A nanobody against gluconokinase from Actinomycetes

The surface this nanobody covered on gluconokinase was made of a few short stretches of helix, an acidic patch at the end of a strand, and a loop rich in proline and hydrophobic residues. Every structure and every change in binding described here was computed, and none was measured.

The target sequence: MASPIVAMGVSGSGKSTVGAALAQRLRVPFADADDFHPPANIEKMTAGEPLNDDDRYPWLEAIGQWLAERCDSGGVMSCSALKRKYRDQLRRHCPNVEFLHLSGTPEVIAKRQSSRPGHFMPASLLASQFDTLEPLGDDERGLAIDVDQNIDAIIDTYVSQTATRTTEQEF

The starting nanobody: QVQLQESGGGLVQPGGSLRLSCAASGSISRSNDMGWYRQAPGKQREPVAISTHIGVTRYAEPVKGRFTISRDNAQNKVYLQMNSLKPEDTAVYYCWLEDKATGETSWGQGTQVTVSS

A model of the two together, with the target as the first chain:
Amino acid sequence: MASPIVAMGVSGSGKSTVGAALAQRLRVPFADADDFHPPANIEKMTAGEPLNDDDRYPWLEAIGQWLAERCDSGGVMSCSALKRKYRDQLRRHCPNVEFLHLSGTPEVIAKRQSSRPGHFMPASLLASQFDTLEPLGDDERGLAIDVDQNIDAIIDTYVSQTATRTTEQEF
Amino acid sequence: QVQLQESGGGLVQPGGSLRLSCAASGSISRSNDMGWYRQAPGKQREPVAISTHIGVTRYAEPVKGRFTISRDNAQNKVYLQMNSLKPEDTAVYYCWLEDKATGETSWGQGTQVTVSS
């Protein structure tokens, strides 16, 4: 049985690129959380308006359902998931979901945006994301991996460390 | 594989306009992001505009209000309308595409834009 994985982090951390490559390595489905926004959210984002938690709730419910359908078969979801309460909402749908936090400093992330395409974000909005970010707690299933390395190294580290842990027996 | 070809660059006076085009060919999923980056001599490549697969557009602050990104999905093209051009806009402009199903990123070869009197 394979647990689904949420590739999380701020914009420009490589969630979609690393997430898709990880899904390919594990031979599981990949999805991008942006595909799950209701039309009202798309309208706000197109107008440049930030989403609030009332806007996020139905979006996170839709993502949670995607995870629940794959709770025993696995999958990778690219989703910022910056606050613990958002991760708790997803976890209510699939308690064994794991979070891969693609972690980097503001300086490293800004440099990545200049050299790699993706979900580019204005500097003020990126700073807001870092202010919002709540790192994974010790009680949360998952792993934080530094983005300042190539994609294959990030994936190898994740696969290596989760494979080692999953062989642990009760003692 | 995806191939990207830019066109429409050139020399223009300050205050002028140019329209860049990028044609994508090859095996392209329906779910893709496209956009434009630019690189001035001796500078890092920087984002200019993105059109995401869900229809959200974003612009770098220096070009906001002057540049407009658009797409023709039937012909697999993306465009950048550049108005009120300034000398600071002088750069090689690169088209890019990210396939959201595979995570693969493709870059074009670039087209030179020069804004000079």

Residues are numbered sequentially along each chain, with no antibody numbering scheme. At the start, the binder's Tyr37, Trp96, Thr105 and Trp107 gathered around the target's loop at Pro117, while its Pro47, Ile50 and Arg58 lay against Phe120. In CDR2, His53 and Ile54 met the target's Asp35 and Asp34, and Val56 met Met45. In CDR3, Lys100 reached the target's Ser16 and Asp32. Each step was compared with the parent sequence, meaning the best design up to that point.

Step 1. T105N, in CDR3, ranked worse than the parent sequence. Threonine had rested against the target's Pro117, and the asparagine variant could not be placed reliably. Asparagine is more polar and lacks threonine's methyl group, so it probably made a poorer partner for a proline ring.

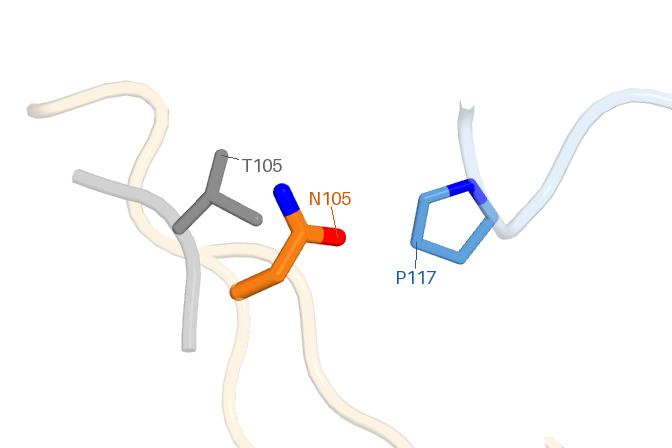
T105N beside the target's Pro117, with the old side chain in gray, the new one in orange and target residues in blue. Each close-up shows one of several predicted models, with close polar atoms joined by dashes; only those that persist from model to model count as bonds in the text.

Step 2. G103F, also in CDR3, was less likely to bind, by the model. Glycine had only grazed the target's Thr17 and Ala20, and no trustworthy pose emerged with phenylalanine. The ring may have lacked room, or the loop may have needed glycine's flexibility.

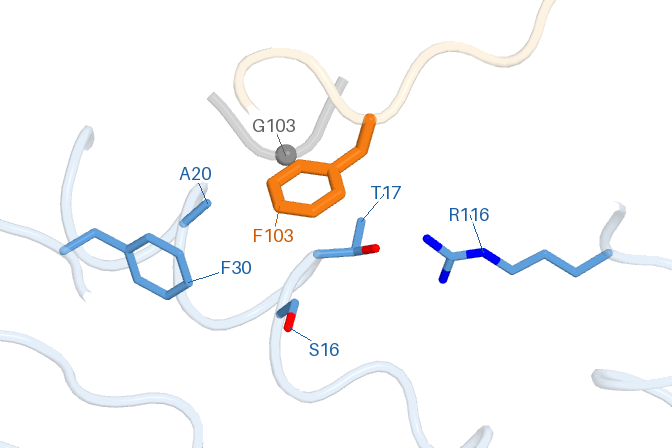
G103F with the target's Ser16, Thr17, Ala20, Phe30 and Arg116.

Step 3. G55S, in CDR2, left the ranking about where it was and was not kept. Glycine had made only glancing contact with the target's Thr46. The variant's pose was uncertain, so it revealed little about what serine did there.

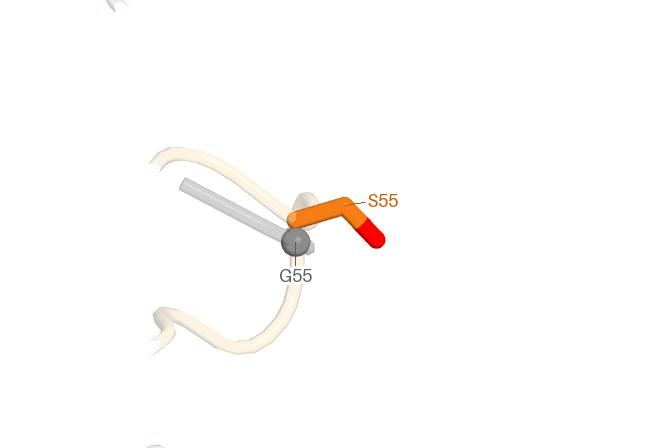
G55S, with no target residue near enough to be drawn.

Step 4. V56F and E98N together underperformed in silico. The binder's Val56 had leaned on the target's Met45, and Glu98 had brushed Ser16, Thr17, Pro117 and Gly118. Added bulk at the first position or lost charge at the second could have been responsible, but there was no dependable pose to tell them apart.

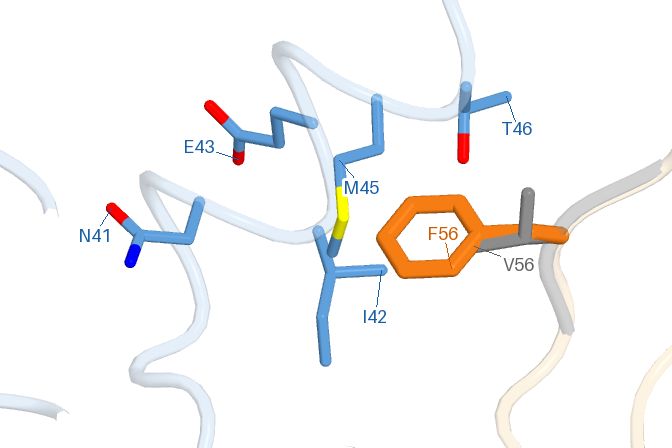
V56F, laid onto the earlier design's pose, near the target's Ile42, Met45 and Thr46.

Step 5. I54L with G103H was expected to be a weaker binder. Ile54 had sat against the target's Asp34, and the variant's position on the target was left unresolved. A ring had again replaced the binder's Gly103, echoing step 2, although the leucine could also have contributed.

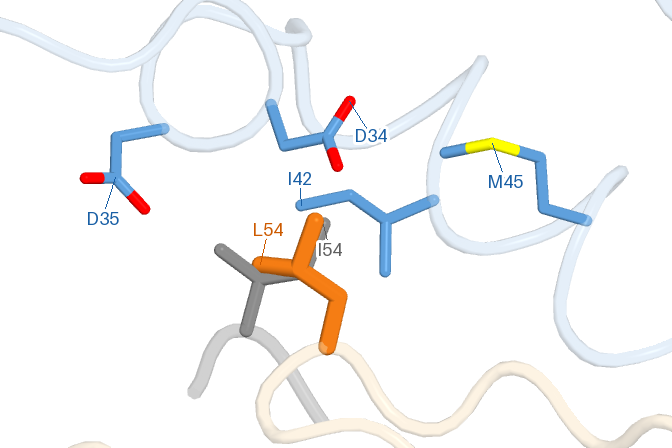
I54L among the target's Asp34, Asp35, Ile42 and Met45.

Step 6. H53R, in CDR2, ranked about level with the parent sequence. Histidine had hydrogen-bonded to the target's Asp35, whereas arginine lay against Asp32 and formed salt bridges with both Asp32 and Asp35. The charges matched, but the cost of stripping water from them may have cancelled the gain. Histidine stayed.

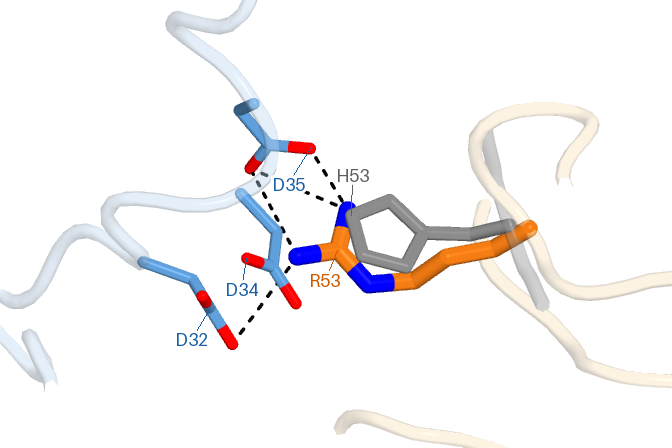
H53R facing the target's Asp32, Asp34 and Asp35.

Step 7. I54L, now paired with K100S, was predicted to bind more weakly. Lysine had made a hydrogen bond to the target's Ser16 and a salt bridge with Asp32, which a short, neutral serine could not reproduce in full. The pose was unreliable, however, and since leucine had also been present in step 5, neither mutation could be singled out.

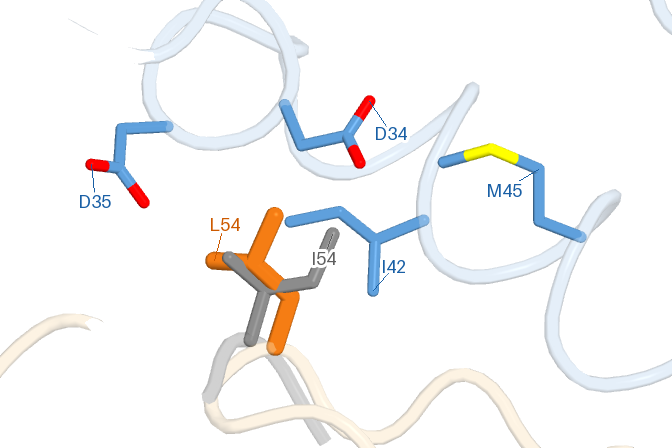
I54L with the target's Asp34, Asp35, Ile42 and Met45.

Step 8. A101V, in CDR3, outperformed the parent sequence in silico by a wide margin. Alanine had made no lasting contact, but valine nestled against the target's helical Ala20. Elsewhere, the binder's Tyr37 gained a hydrogen bond to the backbone of Pro117, Glu98 settled against Arg116, and the backbone of Lys100 bonded to Thr17. A small hydrophobic anchor seemed to have seated the whole loop, and this variant became the parent sequence.

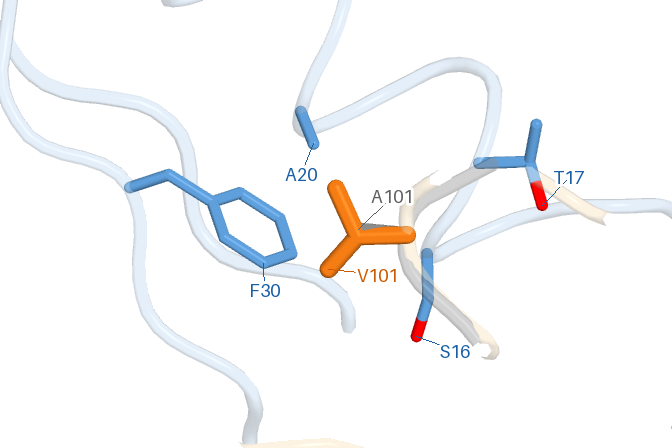
A101V near the target's Ser16, Thr17, Ala20 and Phe30, with the old binder laid onto the new pose.

Step 9. S31T with K100R ranked worse. In CDR1, serine had skimmed the target's Asp32 and Asp35, while threonine held no steady contact. Arg100 kept the backbone bond to Thr17 and added a hydrogen bond to Ser16 and salt bridges with Asp32 and Asp34. But the binder's His53 lost its bond to Asp35 and moved against Asp34, and Glu98 no longer packed against Arg116. These disturbances may have outweighed the new charge pairs.

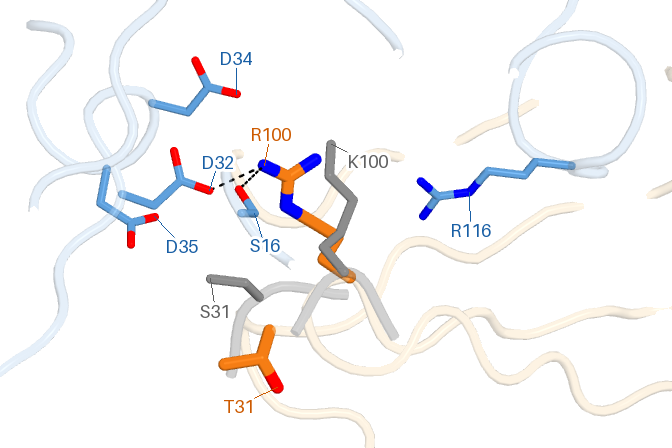
K100R and S31T with the target's Ser16, Asp32, Asp34, Asp35 and Arg116.

Step 10. E98D and T105I, both in CDR3, gave a design predicted to bind more tightly, and both were carried forward. The shorter aspartate kept glutamate's salt bridge with the target's Arg116, though not its packing. Isoleucine covered Arg116 as well as Pro117, where threonine had met only the proline. The binder's Arg58 gained a hydrogen bond to the backbone of Met45, and the backbone of Gly103 gained one to Arg116. More nonpolar surface against the loop plausibly helped, but the two mutations were not separated.

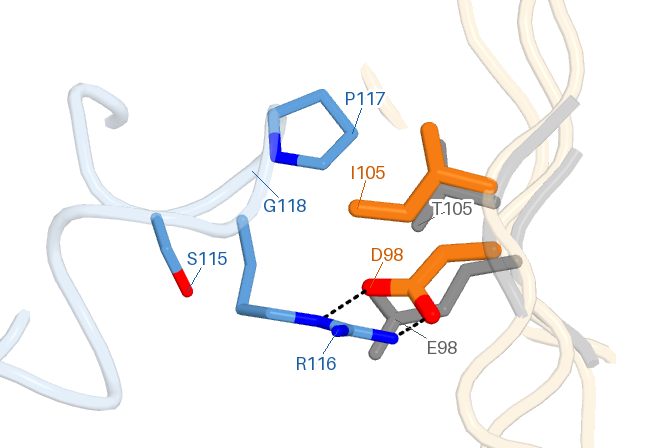
E98D and T105I beside the target's Ser115, Arg116, Pro117 and Gly118.

Step 11. R58N with V101I was about as likely to bind as the parent sequence, by the model, and was set aside. Asparagine gave up arginine's hydrogen bond to the backbone of the target's Met45, but stayed against Met121 and added Phe120. Isoleucine spread over Ser16, Ala20 and Phe30, without the backbone bond to Thr17 that valine had made. Lost hydrogen bonds and added packing may have roughly balanced.

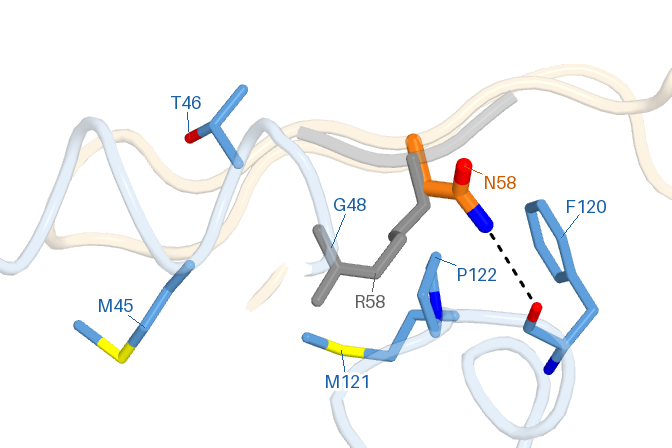
R58N near the target's Met45, Thr46, Phe120, Met121 and Pro122.

Step 12. D33E with I105V was expected to be a stronger binder and became the parent sequence. In CDR1, aspartate had held no steady contact, and glutamate just reached the target's Gly118. Valine kept isoleucine's contact with Pro117 but not with Arg116. The binder's Arg30 came to rest against Asp35, while Arg58 lost its bond to Met45. These small shifts did not clearly explain the gain.

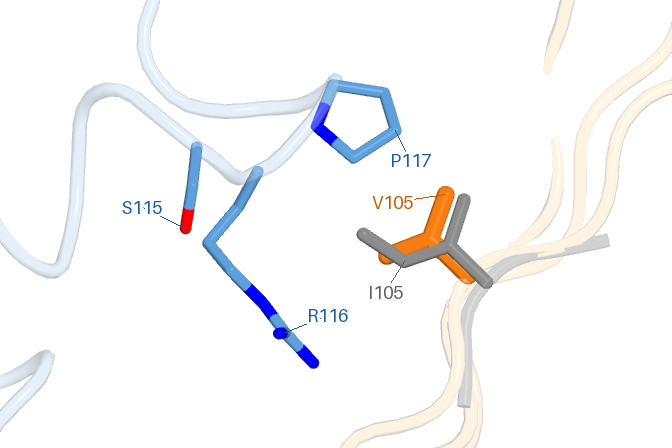
I105V next to the target's Ser115, Arg116 and Pro117.

Step 13. G103R with V105A ranked far worse. Arginine preserved glycine's backbone bond to the target's Arg116 and lay against Thr17, but brought its positive charge close to Arg112. Alanine still touched Pro117, with less surface to offer than valine. The binder's Tyr37 slipped from Pro117 to Gly118, and Arg58 no longer packed against Met121. Repulsion and thinner packing could both have unsettled the hold on this loop.

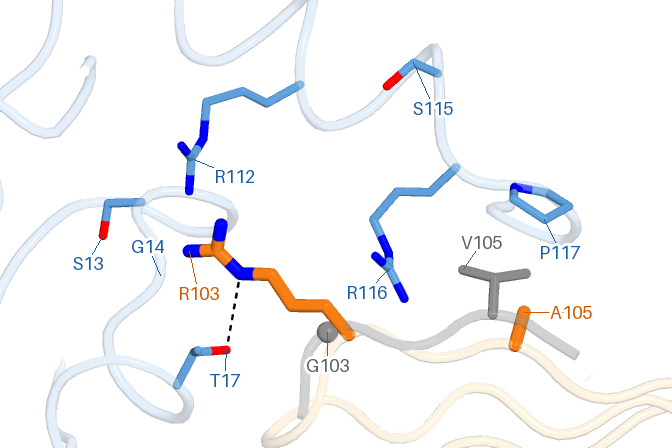
G103R and V105A with the target's Thr17, Arg112, Arg116 and Pro117.

Step 14. R30K, in CDR1, performed much like the parent sequence in silico. Lysine kept the salt bridge with the target's Asp35 but lost arginine's packing against it, suggesting that either positive side chain could serve. Arginine was retained.

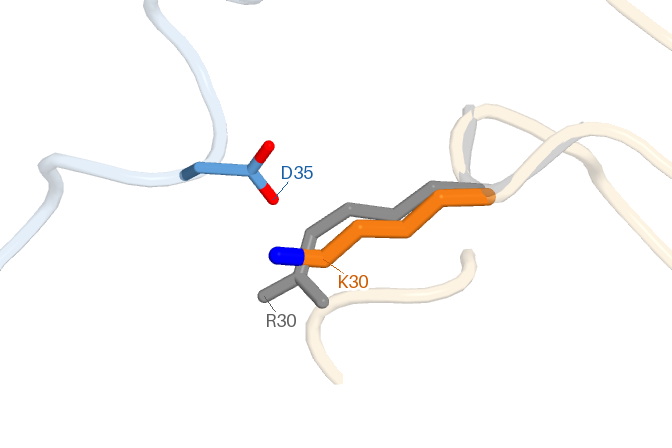
R30K opposite the target's Asp35.

Step 15. D99R with V105P, both in CDR3, was predicted to bind far more weakly. Like aspartate before it, arginine hardly reached the target's Arg116, and proline lay against Pro117 as valine had. The binder's Ile50 gained contact with Gly118, and Lys100 formed salt bridges with Asp32 and Asp34. CDR1, however, lost the hold of Arg30 on Asp35 and the hydrogen bond from Ser31 to Asp32. Proline's constrained backbone or the charge reversal may have reshaped CDR3 and shifted the binder.

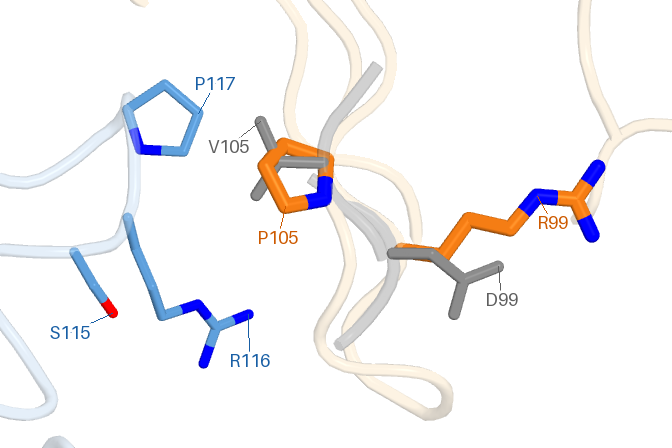
V105P and D99R beside the target's Ser115, Arg116 and Pro117.

The best design overall came from step 12. It carried D33E, E98D, A101V and T105V relative to the start, ranked far better, and had a confidently predicted interface.

The final nanobody: QVQLQESGGGLVQPGGSLRLSCAASGSISRSNEMGWYRQAPGKQREPVAISTHIGVTRYAEPVKGRFTISRDNAQNKVYLQMNSLKPEDTAVYYCWLDDKVTGEVSWGQGTQVTVSS

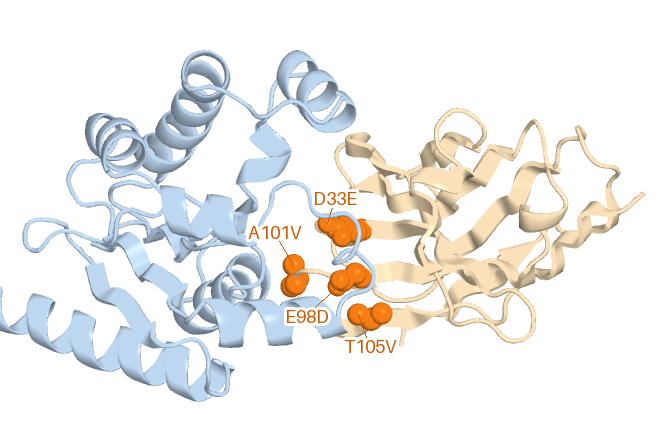
The whole final complex, with the target in pale blue, the binder in pale orange and side chains that differ from the start as orange spheres.

So what did this target want? The predictions favored a nonpolar cradle for its Pro117, built from the binder's Tyr37, Trp96, Trp107 and a branched hydrophobic residue at 105, with an acid at 98 to pair with Arg116. The clearest single gain came from valine at binder position 101, against the target's Ala20. The binder's Pro47, Ile50 and Arg58 covered the rest of the loop from Phe120 to Ala123, and its hydrophobic Ile54 and Val56 met the helical patch around Ile42 and Met45. At the target's Asp32 and Asp35, a positive residue at binder position 30 and hydrogen-bonding side chains at 31 and 53 appeared sufficient, since designs with extra salt bridges to this patch ranked no better.

The predictions argued against replacing the binder's Gly103 with anything bulky, and against asparagine at 105. Alanine or proline at 105, arginine at 99, changes to Ile54, Val56 or Lys100, threonine at 31 and asparagine at 98 also appeared in poorer designs, but only in pairs, so those warnings were less certain.